Q: The target is a hemerythrin-like domain-containing protein from Clostridia: MRAEFDETLVTGNEMIDGQHKELIDKINKLLDSCEVGNDKLTAIKTLDYLADYTDFHFGEEEKLQESISYPGIEQHKKEHEKLRRVVEELHEMLEEQEGPTEAFVAQVQENVINWLYNHIKGFDRSVAEYKNMRGNSEIL

The starting design is a 79-residue minibinder: SKKERMEKRLKALRTLAKIAKKMGKAGEYYPKFDKILDATPDDMKKMLEELAKELKGLGPKDPKDIRDIKRSEEVLKSL

In silico complex, binder last:
Amino acid sequence: MRAEFDETLVTGNEMIDGQHKELIDKINKLLDSCEVGNDKLTAIKTLDYLADYTDFHFGEEEKLQESISYPGIEQHKKEHEKLRRVVEELHEMLEEQEGPTEAFVAQVQENVINWLYNHIKGFDRSVAEYKNMRGNSEIL
Amino acid sequence: SKKERMEKRLKALRTLAKIAKKMGKAGEYYPKFDKILDATPDDMKKMLEELAKELKGLGPKDPKDIRDIKRSEEVLKSL
Repeated sequence: MRAEFDETLVTGNEMIDGQHKELIDKINKLLDSCEVGNDKLTAIKTLDYLADYTDFHFGEEEKLQESISYPGIEQHKKEHEKLRRVVEELHEMLEEQEGPTEAFVAQVQENVINWLYNHIKGFDRSVAEYKNMRGNSEIL
Repeated sequence: SKKERMEKRLKALRTLAKIAKKMGKAGEYYPKFDKILDATPDDMKKMLEELAKELKGLGPKDPKDIRDIKRSEEVLKSL
């Protein structure tokens, strides 16, 4: 299973939507690294690229939320921490095993891809809607 | 082995990147992390040593992070 950016994931914020597309690309590259050769180092590096971009992206989302005084920011940060722990577990799996396993792939599909879909639909779209409401606050 | 030495470099990167992220520096250092991942083993070592020095100079507050930076420097020196 690969991640796809479809219309249900569109938030309407160009920066955030672009970063979500990049996240999806990196997730799929990680899954690609699991298919052929089973090179432990390739999987480790690919996971590192994903992890670093994830933290960058979360930082950008949190800055946006601060800039608009988004009231749900603390819950949003807690959701971000859940994914950080999943990524940490994935690093541990790669260190303990001789390369990516079917269990590793299942974790990525279940706990990274599904997390991302639910996070975008449940939290990131709410942030975009809140920003739009503030931009429309001058409606009389 | 060459494989084990590379794994140690990558683990050092993960440790230092985590500390940078805790200090609110993820966006500032993100392009540097990718460059380190793309580097040759020798260049990676040098870049990681420089990153460790930069983070140490920023004054991390968590005693665990201070110890992890020192440990990373020791591992890198041995490579």

Where do they meet?

A: The binder's first two helices lie against a largely helical site. There the target presents acidic residues, including Asp48, Asp52 and Asp55, alongside the aromatic rings of Tyr49, Tyr53 and Phe56. All structures and outcomes here are computed, with nothing measured in a lab. Each trial edits the incumbent, the best design so far, and is compared with it.

Q: What does Gly27 to Val do in the binder's second helix?

A: Predicted binding is reduced. Gly27 only grazes target Phe56, and with valine the binder cannot be placed reliably, so there are no new contacts to explain the loss.

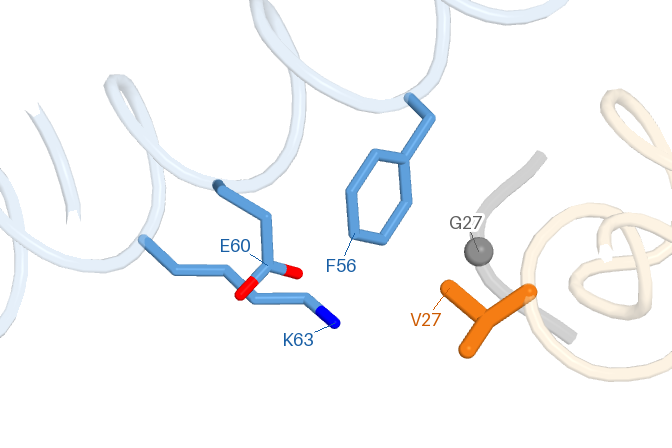
Gly27 to Val near target Phe56, Glu60 and Lys63, with the old residue in gray, the new in orange and the target's residues in blue. In every panel, a dashed line is a polar contact in that particular model; the text follows the consensus of the predictions, so the two can differ.

Q: And Tyr30 to Lys, one turn along?

A: The modelled interface deteriorates. Tyr30 rests against target Asp52, Tyr53 and Phe56, while the lysine variant has no dependable pose. A flexible, charged chain is probably a poor substitute for a ring on this partly aromatic patch.

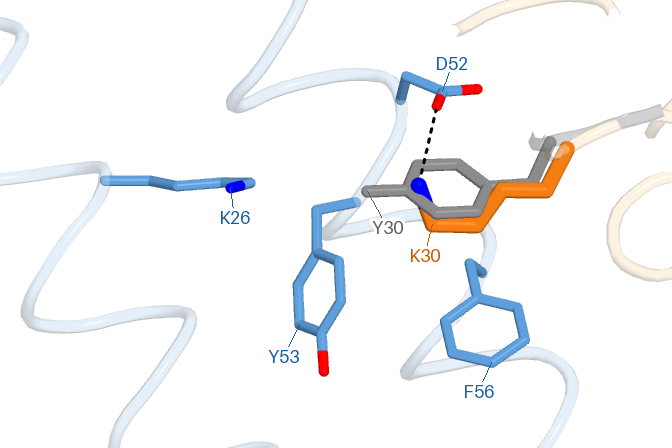
Tyr30 to Lys, with target Asp52, Tyr53 and Phe56.

Q: What about Phe33 to Lys on the same helix?

A: It is predicted to be deleterious. Phe33 leans on target Asp52, which a lysine could in principle pair with, yet the variant's placement is uncertain. The position may need nonpolar packing more than an opposite charge.

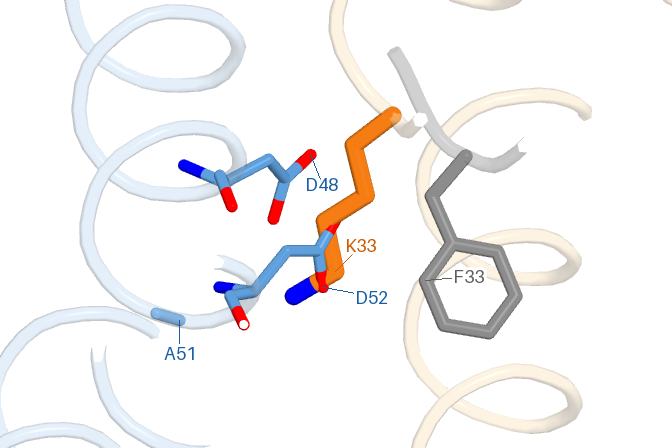
Phe33 to Lys, laid onto the earlier pose beside target Asp48, Ala51 and Asp52.

Q: How does Lys21 to Arg fare in the first helix?

A: Predicted binding is improved, and this becomes the incumbent. Lys21 forms salt bridges with target Asp52 and Asp55. Arginine keeps the Asp55 bridge, gives up the other and lies against target Arg84. Its flat guanidinium group may offer enough packing to offset that like charge.

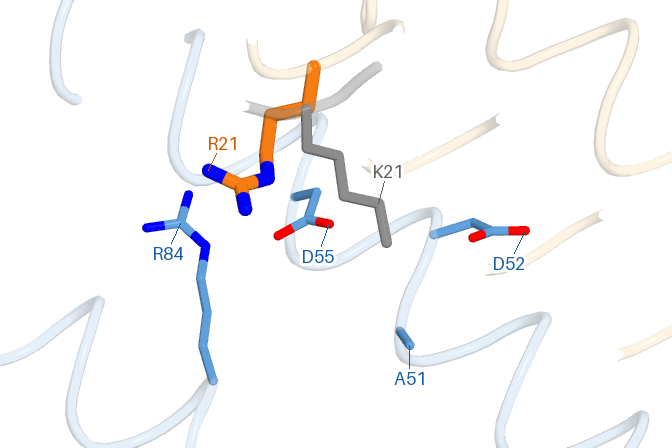
Lys21 to Arg among target Asp52, Asp55 and Arg84.

Q: What if Leu10 to Met, in the first helix, comes with Ala26 to Trp, in the second?

A: The pair is predicted to diminish binding. Methionine keeps leucine's contacts with target Ile44 and Lys45 and adds Asp48. Where Ala26 has no consistent partner, tryptophan reaches target Asp52, Asp55 and Phe56, with a hydrogen bond to the Asp52 backbone. However, binder Arg14 loses its packing against target Asp48, and binder Arg21 trades target Arg84 for a bridge to Asp52. Those shifts may outweigh the gains, though neither edit can be blamed alone.

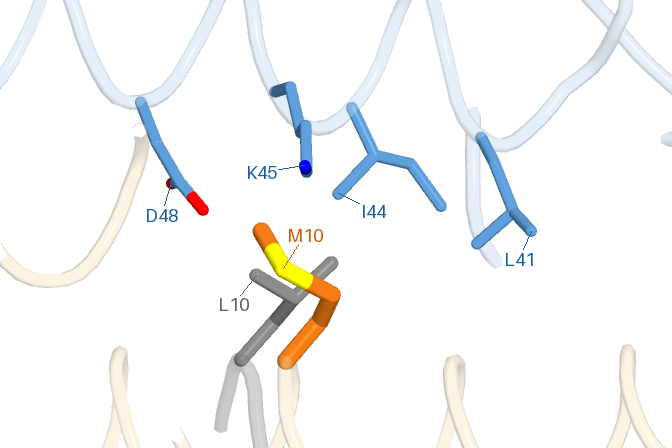
Leu10 to Met, with target Ile44, Lys45 and Asp48.

Q: What does Gly27 to Val do with Arg21 in place?

A: The modelled interface deteriorates. Valine turns glycine's faint contact with target Phe56 into a firm one, but amid other shifts binder Arg14 loses its bridge to target Glu95, and binder Asp38 its hydrogen bond to target Tyr49. The added bulk may reseat the binder.

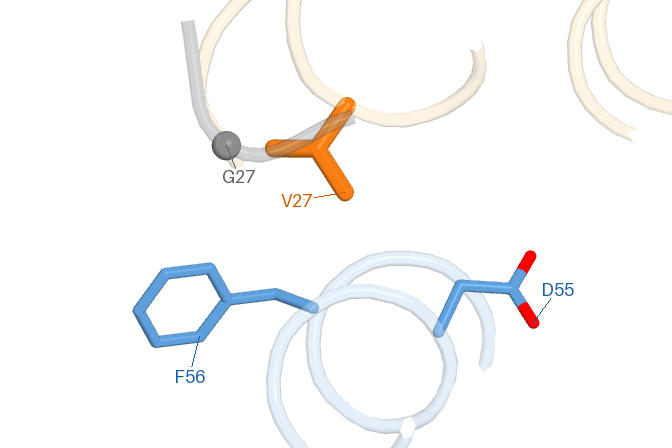
Gly27 to Val beside target Asp55 and Phe56.

Q: And Arg14 to Ser in the first helix?

A: Predicted binding is sharply reduced. Arg14 lies against target Asp48 and His91 and forms salt bridges with Asp48 and Glu95. Serine is short and uncharged, so it presumably cannot replace those links, and no reliable arrangement emerges.

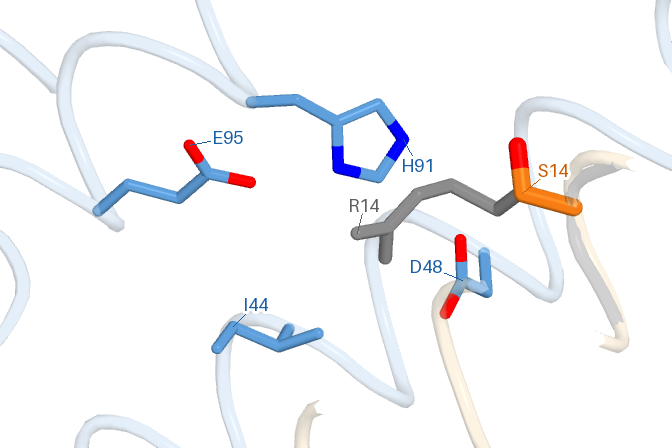
Arg14 to Ser, laid onto the earlier pose near target Asp48, His91 and Glu95.

Q: What comes of Asp34 to Ile in the second helix?

A: The modelled interface improves greatly, and Ile34 joins Arg21 in the incumbent. Both side chains touch target Tyr49, so the difference probably lies in their chemistry. Isoleucine gives the ring a nonpolar neighbour and removes a negative charge facing an acidic surface.

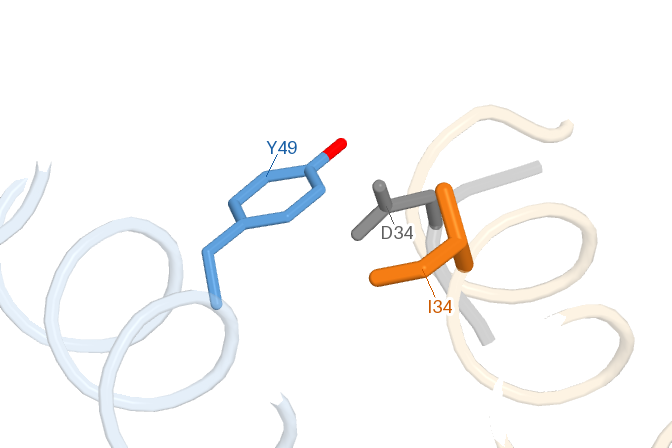
Asp34 to Ile against target Tyr49.

Q: How about Glu7 to Phe, in the first helix, together with Tyr30 to Trp?

A: This is predicted to be strongly deleterious. Glu7 touches target Lys40 and Ile44 and forms a salt bridge with the lysine, whereas phenylalanine keeps only Ile44. Tryptophan retains tyrosine's partners, target Asp52, Tyr53 and Phe56. The larger ring may fit poorly, but this trial cannot separate the edits.

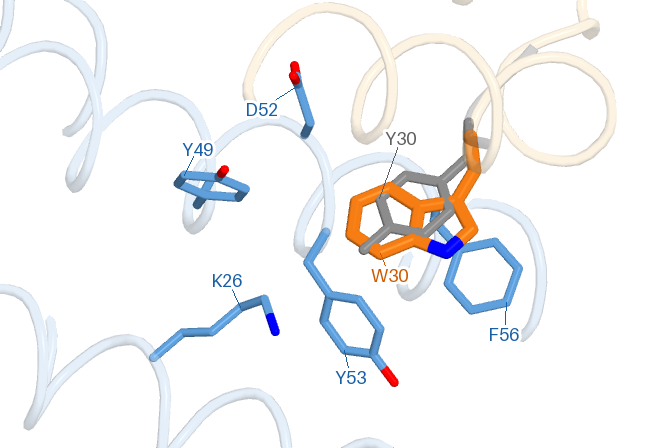
Tyr30 to Trp, with target Tyr49, Asp52, Tyr53 and Phe56.

Q: What happens with Leu37 to Lys in the second helix?

A: The modelled interface deteriorates severely. Leu37 nestles against target Asp48 and Tyr49 and makes a backbone hydrogen bond to target Lys45. The variant has no trustworthy placement, perhaps because lysine lacks leucine's branched nonpolar shape and brings a like charge near Lys45.

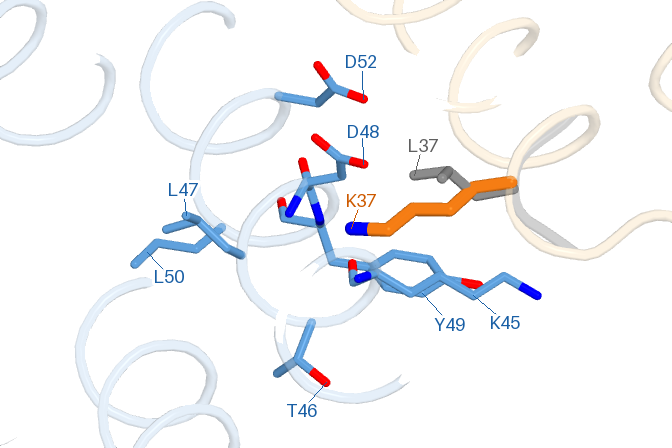
Leu37 to Lys, laid onto the earlier pose by target Lys45, Asp48 and Tyr49.

Q: And Gly27 to Val together with Phe33 to Ile?

A: The pair is predicted to boost binding, and both edits enter the incumbent. Where glycine just brushes target Phe56, valine meets Phe56, Gly59 and Glu60. Isoleucine keeps phenylalanine's contact with target Asp52. Since valine alone is unfavorable in the earlier designs, its effect seems to depend on its surroundings. The smaller Ile33, or the Ile34 already present, may let the helix settle differently, but neither new edit can take sole credit.

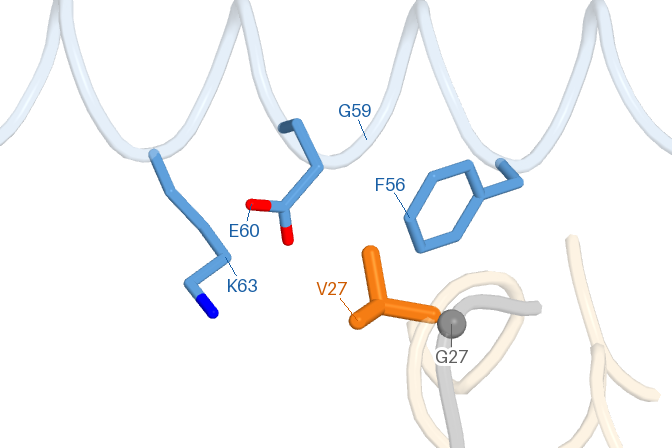
Gly27 to Val, with target Phe56, Gly59 and Glu60.

Q: What does Tyr30 to Gly do?

A: Predicted binding is reduced. The ring's contacts with target Asp52, Tyr53 and Phe56 dwindle to a faint touch on Asp52. New contacts elsewhere, such as binder Ile34 with target Asp52, apparently do not make up for the missing ring.

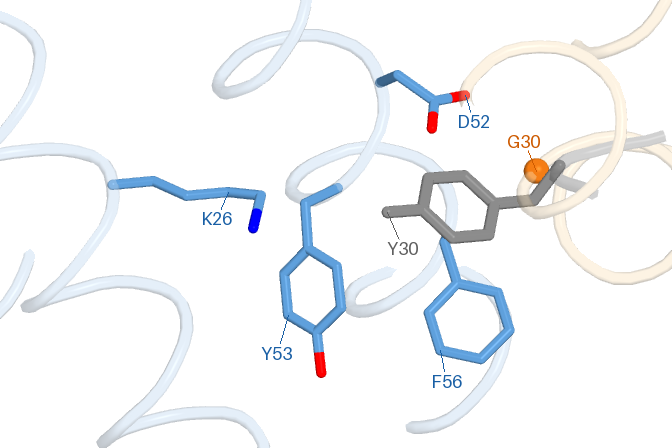
Tyr30 to Gly opposite target Asp52, Tyr53 and Phe56.

Q: How do Glu7 to Thr and Leu37 to Val fare together?

A: They are predicted to diminish binding. Threonine loses the bridge to target Lys40 and only skims Leu41 and Ile44. Valine keeps target Tyr49 but loses Asp48 and the backbone hydrogen bond to Lys45. Shorter reach could matter at either position, and their shares are unresolved.

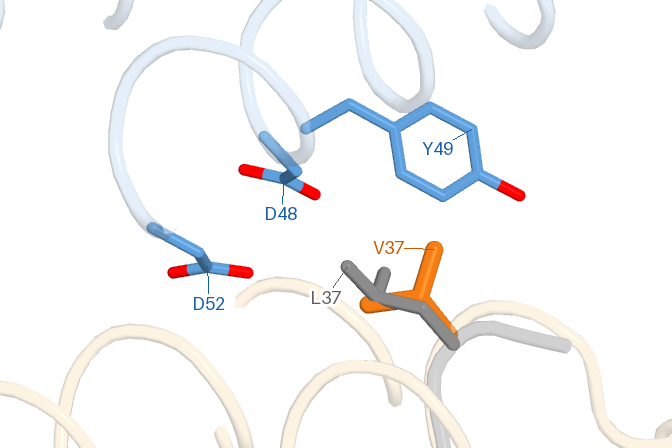
Leu37 to Val near target Asp48, Tyr49 and Asp52.

Q: What about Leu10 to Ile?

A: Predicted binding is essentially unchanged, so the incumbent keeps leucine. Either isomer rests on target Lys45, suggesting that a similar nonpolar volume serves. Nearby, binder Arg14 gains a hydrogen bond to target His91 and loses its packing against Asp48.

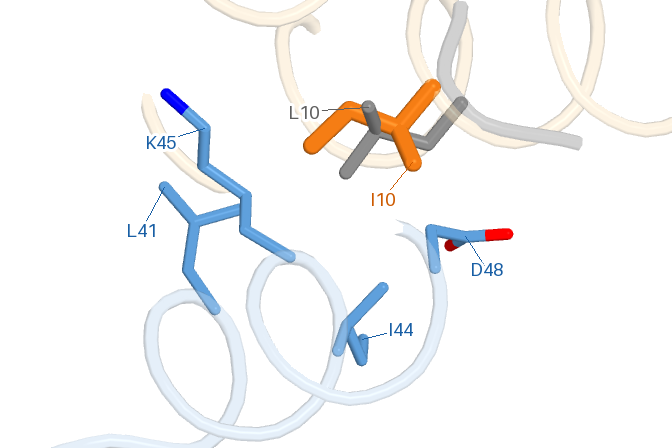
Leu10 to Ile, with target Leu41, Ile44 and Lys45.

Q: And Glu7 to Ile?

A: It is predicted to be neutral, and Glu7 stays. Isoleucine keeps the contact with target Ile44 but loses Lys40, salt bridge included. That bridge may contribute little, or nonpolar contact may compensate for it.

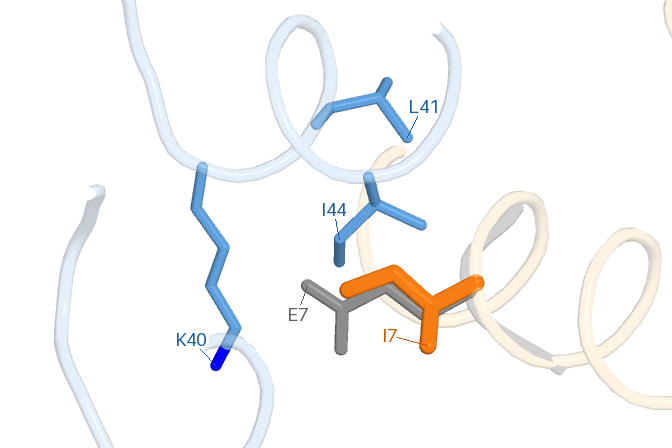
Glu7 to Ile beside target Lys40, Leu41 and Ile44.

Q: What follows from Ala17 to Leu with Arg21 to Glu, both in the first helix?

A: Predicted binding is greatly reduced, and the binder's position becomes uncertain. In the incumbent, Ala17 hardly reaches target Asp52, while Arg21 bridges target Asp55 and Glu81. Glutamate would probably repel those acids, and leucine might crowd the interface, but the effects are not separated.

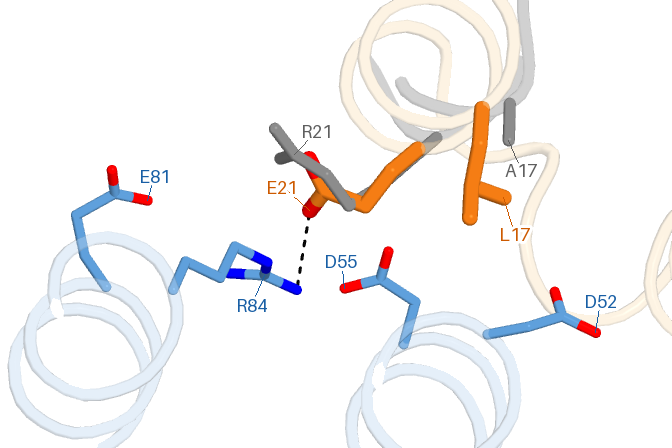
Arg21 to Glu and Ala17 to Leu, with target Asp52, Asp55, Glu81 and Arg84.

Q: How about Arg14 to Val with Arg21 to Lys?

A: The modelled interface deteriorates steeply, leaving no credible pose. Valine cannot reproduce Arg14's bridges to target Asp48 and Glu95. Lysine keeps a charge suited to target Asp55 and Glu81 but lacks arginine's flat tip. Earlier single edits favor arginine at each position, so both changes may contribute.

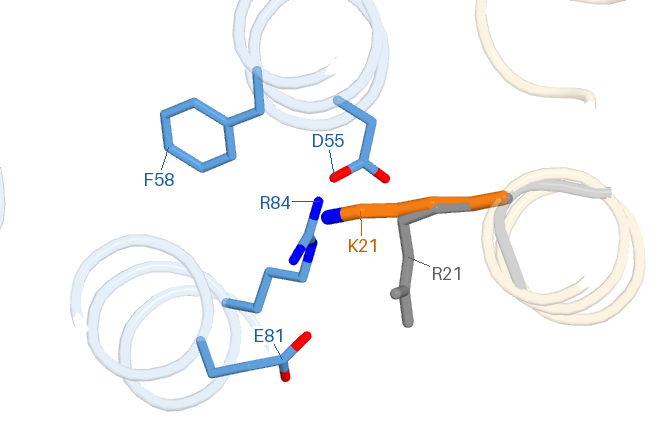
Arg21 to Lys, laid onto the earlier pose near target Asp55, Glu81 and Arg84.

Q: What does Val27 to Thr do?

A: The edit is predicted to be neutral, and valine stays. Threonine, similar in shape, keeps the contacts with target Phe56, Gly59 and Glu60 and also reaches Lys63, forming a hydrogen bond. That bond may only repay the cost of taking the hydroxyl out of water.

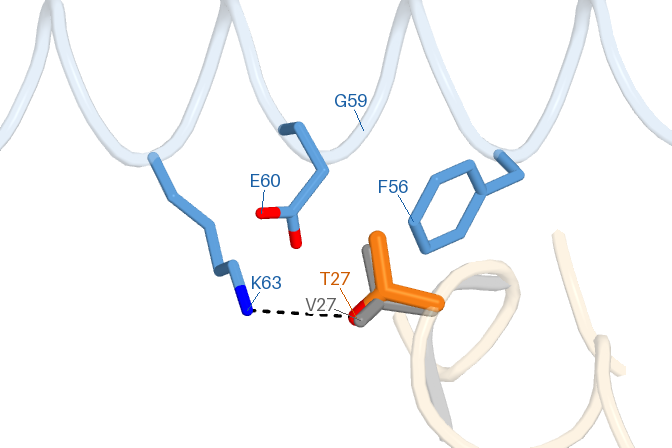
Val27 to Thr, with target Phe56, Gly59, Glu60 and Lys63.

Q: Which design is best overall?

A: It carries Lys21 to Arg, Gly27 to Val, Phe33 to Ile and Asp34 to Ile. Its interface is modelled with confidence, and predicted binding is greatly improved over the start.

Its sequence is: SKKERMEKRLKALRTLAKIARKMGKAVEYYPKIIKILDATPDDMKKMLEELAKELKGLGPKDPKDIRDIKRSEEVLKSL

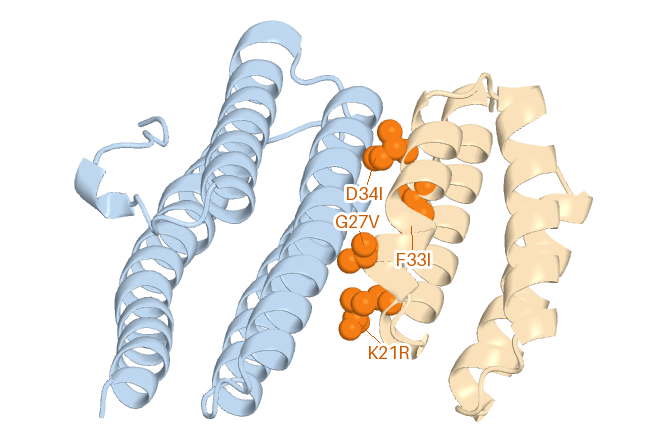
The final complex, with the target in pale blue, the binder in pale orange and side chains that differ from the start as orange spheres.

Q: What does this target want from a binder?

A: On the binder's first helix, the predictions favor arginines that reach the target's acids: Arg14 for Asp48 and Glu95, and Arg21 for Asp55 and Glu81. Binder position 7 accepts glutamate or isoleucine, and position 10 leucine or isoleucine.

On the second helix, they favor well-fitted, mostly nonpolar packing: Tyr30 against target Tyr53 and Phe56, and Ile34 and Leu37 around target Tyr49. Valine or threonine suits position 27 when the binder also has Ile33 and Ile34.

They disfavor shortening Arg14, aspartate at 34, glycine at 30, and lysine at 30, 33 or 37, despite the site's acidity. Glutamate at 21 and tryptophan at 26 or 30 also look risky, though each appears only alongside another edit.